The starting design was a 117-residue nanobody against SarZ, an HTH-type transcriptional regulator from Bacilli.

Target sequence: MEKNIGRLVKKASNQLGREFDQFAKPYDLTGTQMSIIDFLSHDWKEEYFQQDIEKEFNIQRSTTTVLLQRMEKKELIYRQVSQKDARQKSVHLTQKAQDLVAECRSYFQLQEKELEERFSEDEIAIFEKILDYYVKKK

Starting nanobody: EVQLVESGGGLVQPGRSLTLSCAASGSTLSFHPVGWYRQAPGKQRELVAAIGGGDTNYADSVKGRFTISRDNAKNSIYLQMNSLRPEDTALYYCARSALFYSSFAYWGQGTQVTVSS

Predicted complex (target, then binder):
Amino acid sequence: MEKNIGRLVKKASNQLGREFDQFAKPYDLTGTQMSIIDFLSHDWKEEYFQQDIEKEFNIQRSTTTVLLQRMEKKELIYRQVSQKDARQKSVHLTQKAQDLVAECRSYFQLQEKELEERFSEDEIAIFEKILDYYVKKK
Amino acid sequence: EVQLVESGGGLVQPGRSLTLSCAASGSTLSFHPVGWYRQAPGKQRELVAAIGGGDTNYADSVKGRFTISRDNAKNSIYLQMNSLRPEDTALYYCARSALFYSSFAYWGQGTQVTVSS
């Protein structure tokens, strides 16, 4: 009998990560790379920077630097000096990565549909509230 | 089921102001990126303003004139449009992000804004 919420959150995160990796593997991607491609494909901002990825994924700067270097080496992203702030480099999807966006999105759409079919809107809202509390607590 | 309903559109003269509202049902907006998009006839839908997690973003063409806001108690977002120009004429949509991916997945039917003398 295990009722350790902290351990369960970690186990759930590990399980989702393995499933993302398995889906991404035929496309020569990791699950994390798949998620970053999806994030960068959104028109939320005109330019994305490394710190946007750090914030979105709650990852340390040094880890994010290594992730982006690997993605750059795979020709999934490129960086260029921002026209709005010459002190920063924006992160962009290459055409190779852009061609993968639909595949990445279709997987996530399936995951969303499965969640919504199994749980009520109220249950999902409560779950989101609890997750948001842990993400934002200091 | 998530439903988004826009209101507040209409015909206004250049230089005037208009406030758009978007009310949500079937889900709370407070934990999701939400935004306003617009589509003029024959053009692609474009982002106007977005709010998520305490950050806001505006298209360059509307900065300083438009303000997005969120009222979590009313489960609504608003777009205050000042100093309206004829090029702001469009069908305005509100949208909410998906749960698992970074795209807007839920859209309203739109409210028409027409700016002309």

All structures and outcomes here were computed, and none was measured. Numbering is sequential along each chain, not by an antibody scheme.

The nanobody sat on a largely acidic surface. In CDR3, Leu99, Phe100 and Tyr101 lay along the target helix around Glu112, while Ser102 reached the target's Asp38 and His42. CDR1 met target Glu128, and the binder's Pro33, Leu47, Ala50 and Phe104 gathered around Trp44 in a target loop. Each step applied swaps to the parent, the best nanobody so far.

## Step 1: positions 32, 52 and 99

His32 to Tyr, Gly52 to Ile and Leu99 to Tyr raised computed binding. Tyr32 kept the hydrogen bond to target Glu128 and added packing, while Ile52 rested on target Trp44, which glycine had only grazed. Tyr99 held on to target Glu112 and traded Glu116 for the hydrophobic Leu115 and Ile124. The larger side chains probably buried more surface, and all three were carried forward.

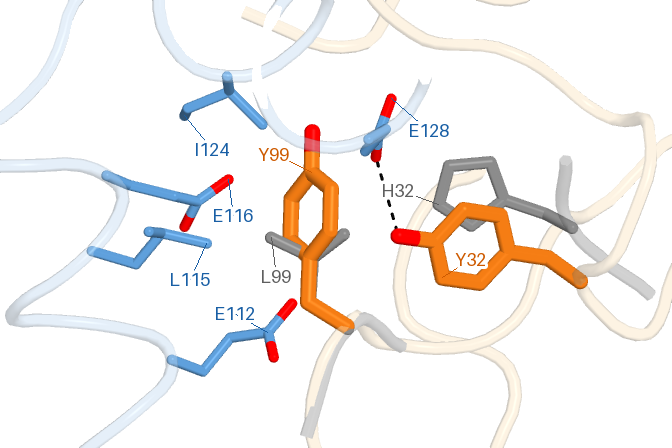
Leu99 to Tyr and His32 to Tyr, with old side chains gray, new ones orange, and target Glu112, Leu115, Ile124 and Glu128 blue. The close-ups each come from a single predicted structure, whose polar contacts are dashed; a bond that most other predictions lack is treated as absent in the text.

## Step 2: positions 57 and 98

With Asn57 to Trp and Ala98 to Ile, computed binding fell sharply. Asn57 had hydrogen-bonded to the backbone of target Trp44, and Ala98 had brushed target Glu112. The variant could not be placed reliably, so crowding is only a possible explanation.

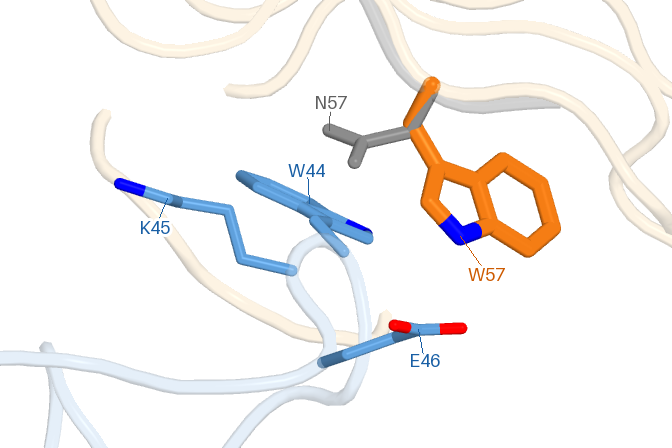
Asn57 to Trp, overlaid on the parent's pose beside target Trp44, Lys45 and Glu46.

## Step 3: positions 27, 57 and 106

Ser27 to Asn, Asn57 to Tyr and Tyr106 to Gln sent computed binding far down. All the old residues had hydrogen-bonded to the target: Ser27 to Glu128, Asn57 to the Trp44 backbone, and Tyr106 to Glu112 and Glu116. No dependable pose showed what became of those bonds.

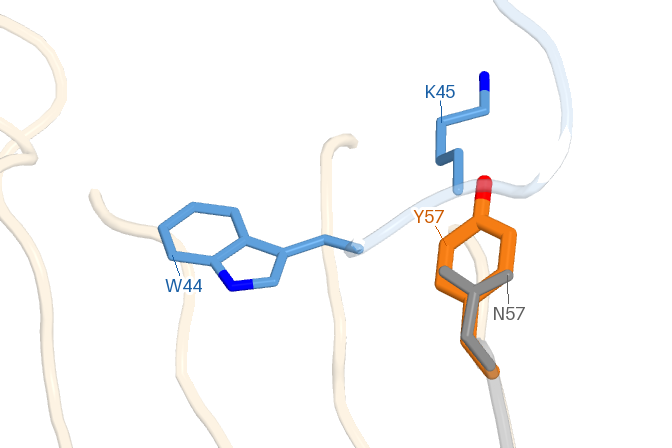
Asn57 to Tyr, laid onto the parent's pose near target Trp44 and Lys45.

## Step 4: positions 28 and 57

After Thr28 to His and Asn57 to Ile, computed binding dropped steeply, and the placement was again uncertain. Thr28 had hardly met target Glu128. Isoleucine's side chain cannot hydrogen-bond to the target loop as Asn57 did, making it the likelier cause.

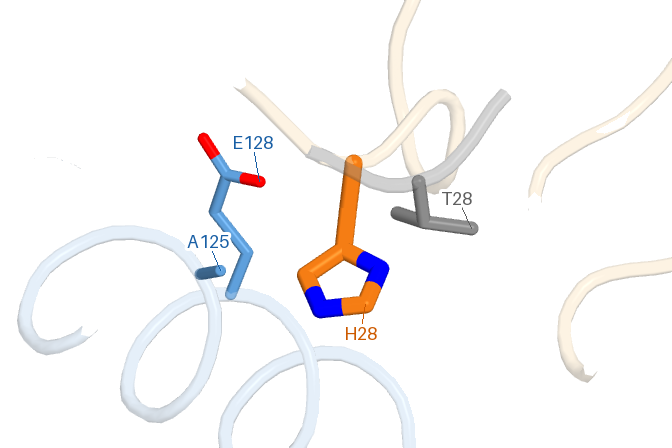
Thr28 to His, with target Ala125 and Glu128.

## Step 5: positions 52, 98 and 99

Ile52 to Gly, Ala98 to Ser and Tyr99 to Leu lowered computed binding. Gly52 let go of target Trp44, Leu99 touched target Glu116 instead of Leu115, and position 98 remained marginal. The nanobody also shifted, separating Tyr32 from target Glu128. Reduced hydrophobic packing may have loosened the fit.

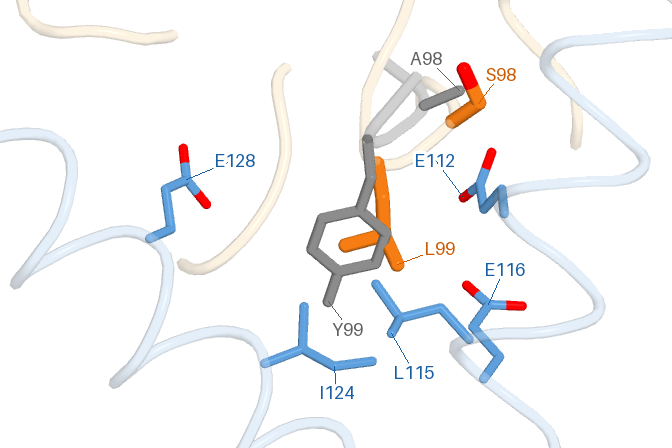
Tyr99 to Leu and Ala98 to Ser, with target Glu112, Leu115, Glu116 and Ile124.

## Step 6: positions 33, 52 and 98

Pro33 to Ala, Ile52 to Tyr and Ala98 to Gly moved computed binding up. Ala33 still lay against target Trp44, and Gly98 stayed peripheral. Tyr52 reached target Glu56 with a hydrogen bond unavailable to isoleucine, while binder Lys63 gained a salt bridge to target Glu46. These polar contacts plausibly helped, and the variant became the parent.

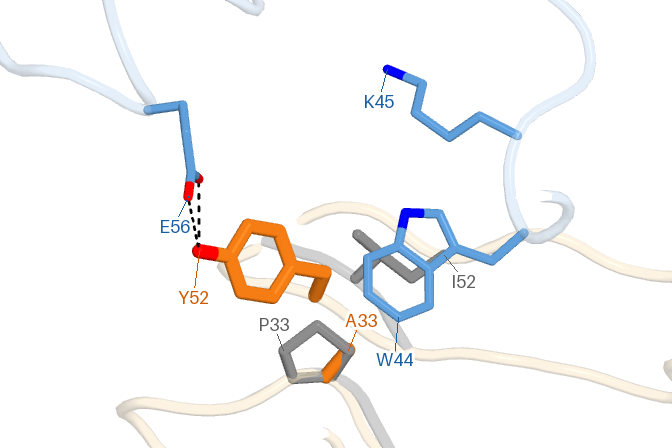
Ile52 to Tyr and Pro33 to Ala, with target Trp44, Lys45 and Glu56.

## Step 7: positions 100 and 101

With Phe100 to Met and Tyr101 to Gly, computed binding rose. Met100 kept contact with target Gln111, Glu112 and Leu115, but Gly101 gave up tyrosine's broad packing along that helix. Binder Ser102 and Ser103 gained backbone hydrogen bonds to target Asp38 and His42, respectively, suggesting that a slimmer, more flexible loop settled better. Both swaps were kept.

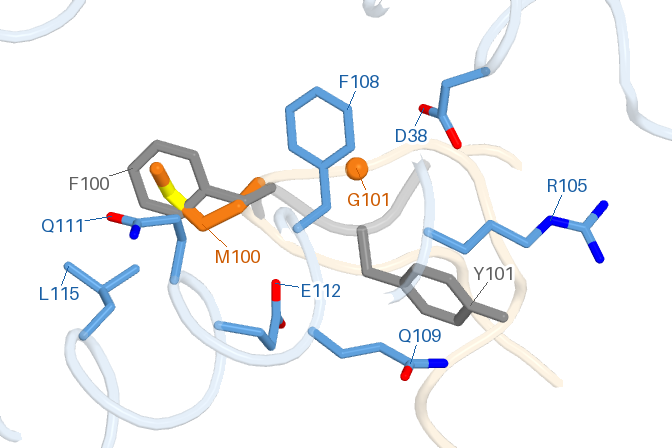
Phe100 to Met and Tyr101 to Gly, with target Asp38, Phe108, Glu112 and Leu115.

## Step 8: positions 31, 99 and 101

Phe31 to Ile, Tyr99 to Trp and Gly101 to Ser cut computed binding heavily. Ile31 lost packing on target Glu128, and binder Ser102 lost its backbone bond to target Asp38. Yet Trp99 gained a hydrogen bond to Glu128 and Ser101 packed against target Phe108 and Gln109, so the contacts do not readily explain so large a fall.

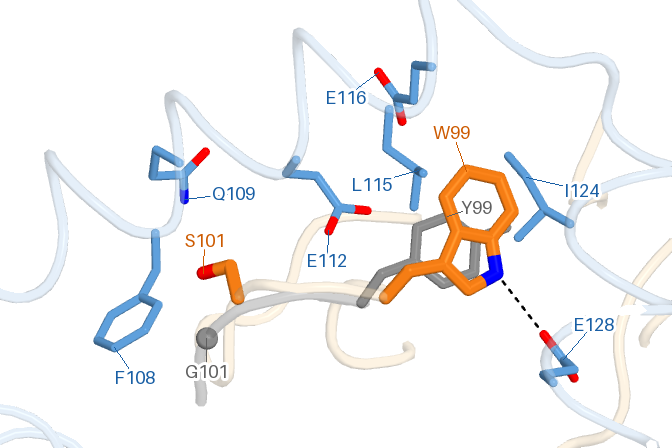
Tyr99 to Trp and Gly101 to Ser, with target Phe108, Glu112, Leu115 and Glu128.

## Step 9: positions 99 and 104

Tyr99 to Asn and Phe104 to Ile brought a large drop in computed binding. Asn99 added a hydrogen bond to target Glu112 but no longer reached Ile124. Ile104 still met target Trp44 and also touched His42, where binder Ser102 and Ser103 lost contacts. Losing either aromatic ring could have mattered.

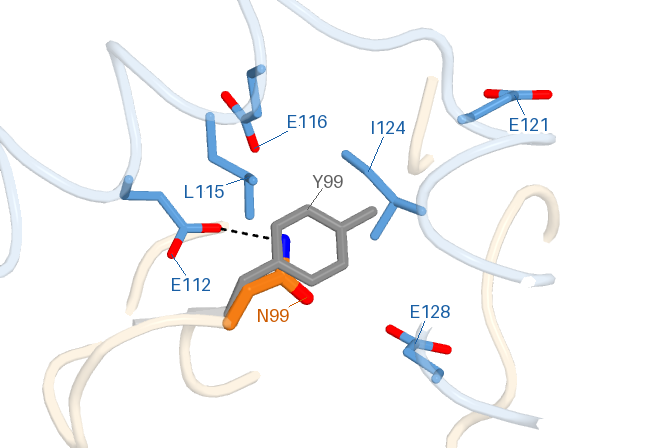
Tyr99 to Asn, with target Glu112, Leu115 and Ile124.

## Step 10: positions 52 and 99

Following Tyr52 to Lys and Tyr99 to Leu, computed binding went down markedly. Lys52 replaced the hydrogen bond to target Glu56 with a salt bridge, while Leu99 lost target Leu115. The charge pairing apparently did not compensate for the packing lost there and in CDR1.

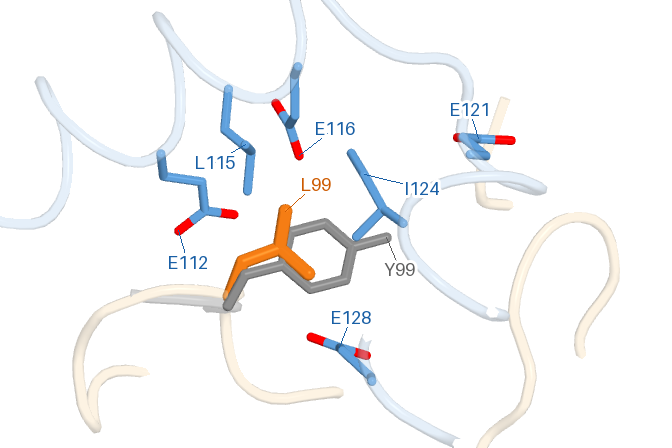
Tyr99 to Leu, with target Glu112, Leu115, Glu116 and Ile124.

## Step 11: positions 99 and 101

Tyr99 to Leu and Gly101 to Leu left computed binding far lower. Leu101 gained packing on target Phe108 and Gln109, but Leu99 again missed target Leu115. That gap, or the loss of glycine's flexibility, may have outweighed the new contacts.

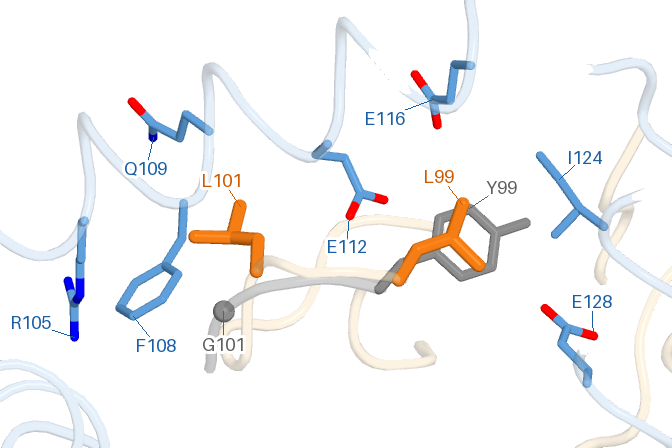
Tyr99 to Leu and Gly101 to Leu, with target Phe108, Gln109, Glu112 and Ile124.

## Step 12: positions 55, 99 and 100

Asp55 to Ser, Tyr99 to Leu and Met100 to Phe greatly reduced computed binding. Ser55 made a hydrogen bond to target Lys45 in place of a salt bridge. Phe100 regained target Phe108, while Leu99 lacked Leu115. The lost charge pair and the smaller residue at 99 were both plausible costs.

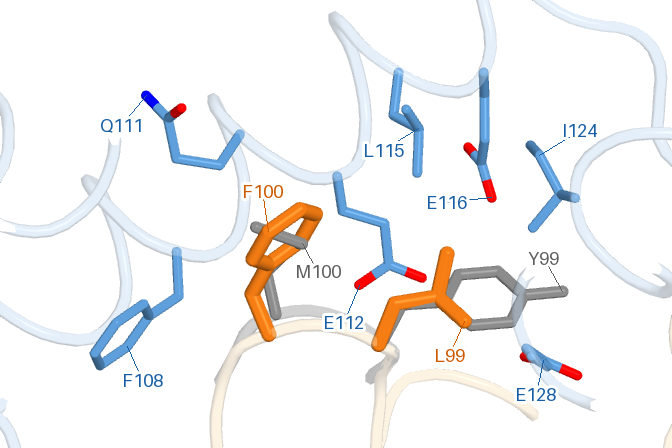
Tyr99 to Leu and Met100 to Phe, with target Phe108, Gln111, Glu112 and Leu115.

## Step 13: positions 57, 98 and 100

With Asn57 to Tyr, Gly98 to His and Met100 to His, computed binding plunged. In the parent, Asn57 bonded to the backbone of target Asp43 and leaned on Lys45, while Gly98 and Met100 sat by target Glu112. The added rings may have disturbed either patch, but no trustworthy pose emerged.

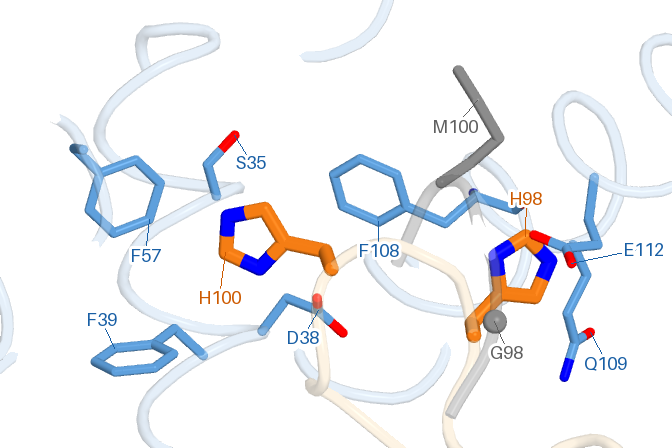
Met100 to His and Gly98 to His, overlaid on the parent's pose near target Asp38, Phe39, Phe108 and Glu112.

## Step 14: positions 26, 103 and 106

Gly26 to Asp, Ser103 to Gly and Tyr106 to Phe took computed binding down. Asp26 put negative charge near target Glu121 and Glu128. Gly103 lost hydrogen bonds to target His42 and Arg105, and Phe106, lacking a hydroxyl, lost those to target Glu112 and Glu116. Any of these could have contributed.

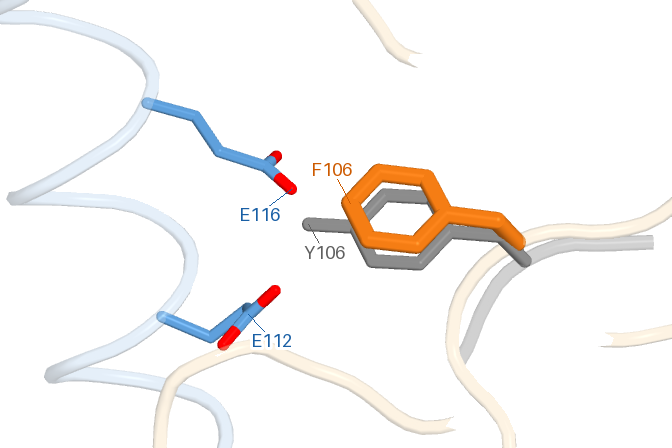
Tyr106 to Phe, with target Glu112 and Glu116.

## Step 15: positions 99 and 100

Tyr99 to Arg and Met100 to Lys drove computed binding sharply down. Both formed salt bridges to target Glu116, and Arg99 also paired with Glu112. However, both lost their backbone bonds to Glu112 and their packing on target Leu115, and the nanobody moved. Fit seemed to matter more here than opposite charge.

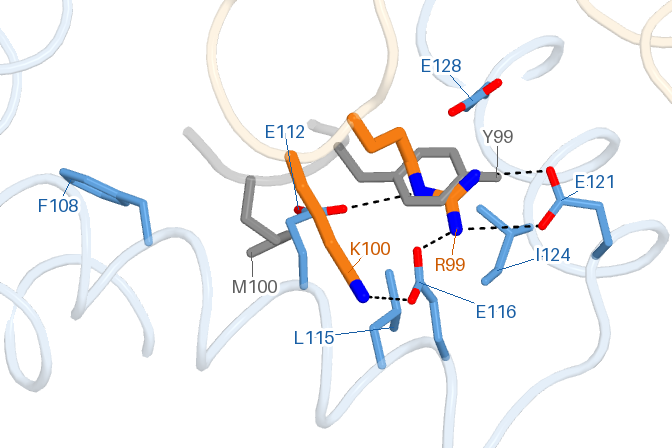
Tyr99 to Arg and Met100 to Lys, with target Glu112, Leu115, Glu116 and Ile124.

## Step 16: positions 31, 50 and 57

After Phe31 to Arg, Ala50 to Arg and Asn57 to Phe, computed binding was much lower. Phe31 had rested against target Glu128 and Asp132, and Ala50 had skimmed target Trp44. Phenylalanine could not supply Asn57's side-chain hydrogen bond, though without a reliable pose the cause remained open.

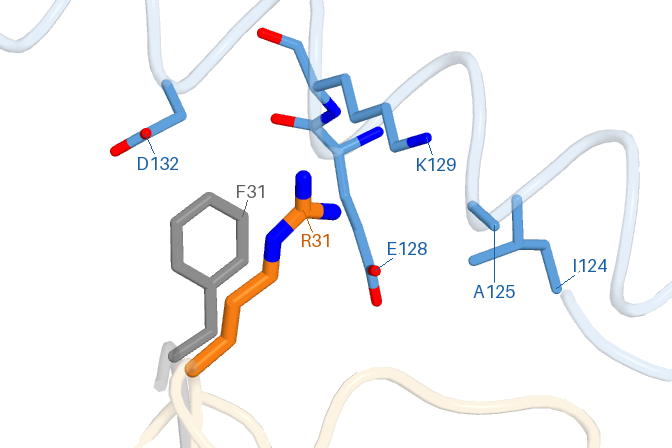
Phe31 to Arg, laid onto the parent's pose beside target Glu128, Lys129 and Asp132.

## Step 17: positions 52 and 102

Tyr52 to Asn and Ser102 to His decreased computed binding. The shorter Asn52 stayed on target Trp44 but lost Glu56. His102 kept target Asp38 and spread onto Phe39, Trp44, Glu56 and Phe57 while leaving His42. Its wider reach apparently did not repay those losses.

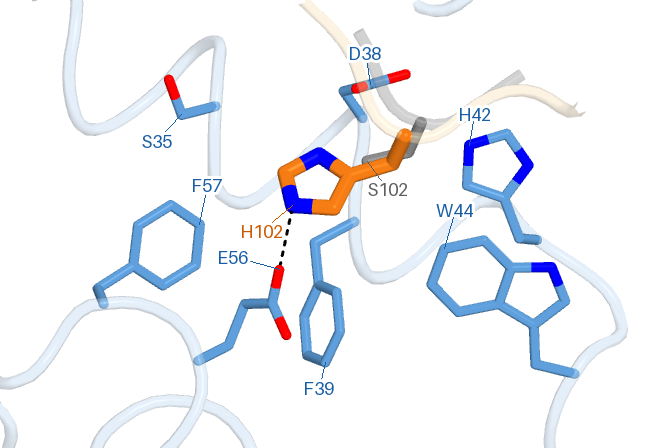
Ser102 to His, with target Asp38, Phe39, His42, Trp44 and Glu56.

## The resulting design

The best design came from step 7 and carried the swaps of steps 1, 6 and 7. Its computed binding was far above the start's, with moderate confidence in the modelled interface.

Final sequence: EVQLVESGGGLVQPGRSLTLSCAASGSTLSFYAVGWYRQAPGKQRELVAAIYGGDTNYADSVKGRFTISRDNAKNSIYLQMNSLRPEDTALYYCARSGYMGSSFAYWGQGTQVTVSS

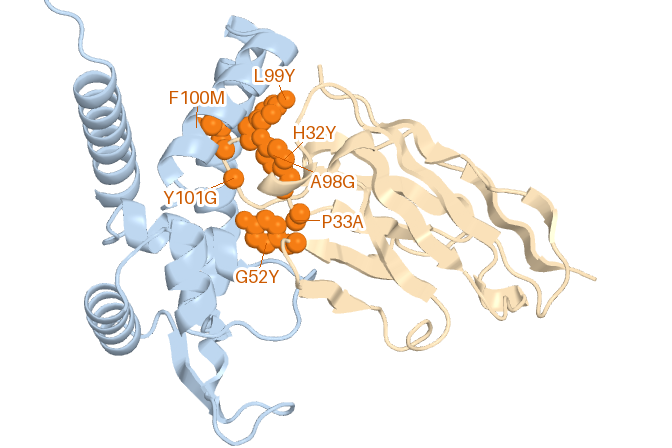
The whole final complex, with the target pale blue, the binder pale orange and side chains that differ from the start as orange spheres.

Because swaps always came in groups, preferences at single positions are inferences. In CDR3, the predictions favored Tyr99 spanning target Glu112, Leu115 and Ile124, followed by flexible, hydrophobic Met100 and tiny Gly101. They also favored small hydrogen-bonding serines at 102 and 103 near target Asp38 and His42, and Tyr106 bonding to target Glu112 and Glu116.

Elsewhere, the predictions favored aromatics at binder positions 31 and 32 against target Glu128, and at 52 and 104 around target Trp44, with Tyr52 also bonding to target Glu56. Compact, polar Asn57 suited the backbone of the target's loop.

The predictions argued most strongly against bulky or hydrophobic residues at binder position 57 and against replacing Tyr99. They also discouraged basic residues at 99 and 100 together, and possibly added negative charge in CDR1. Extra contacts and salt bridges alone were a poor guide to computed binding on this target.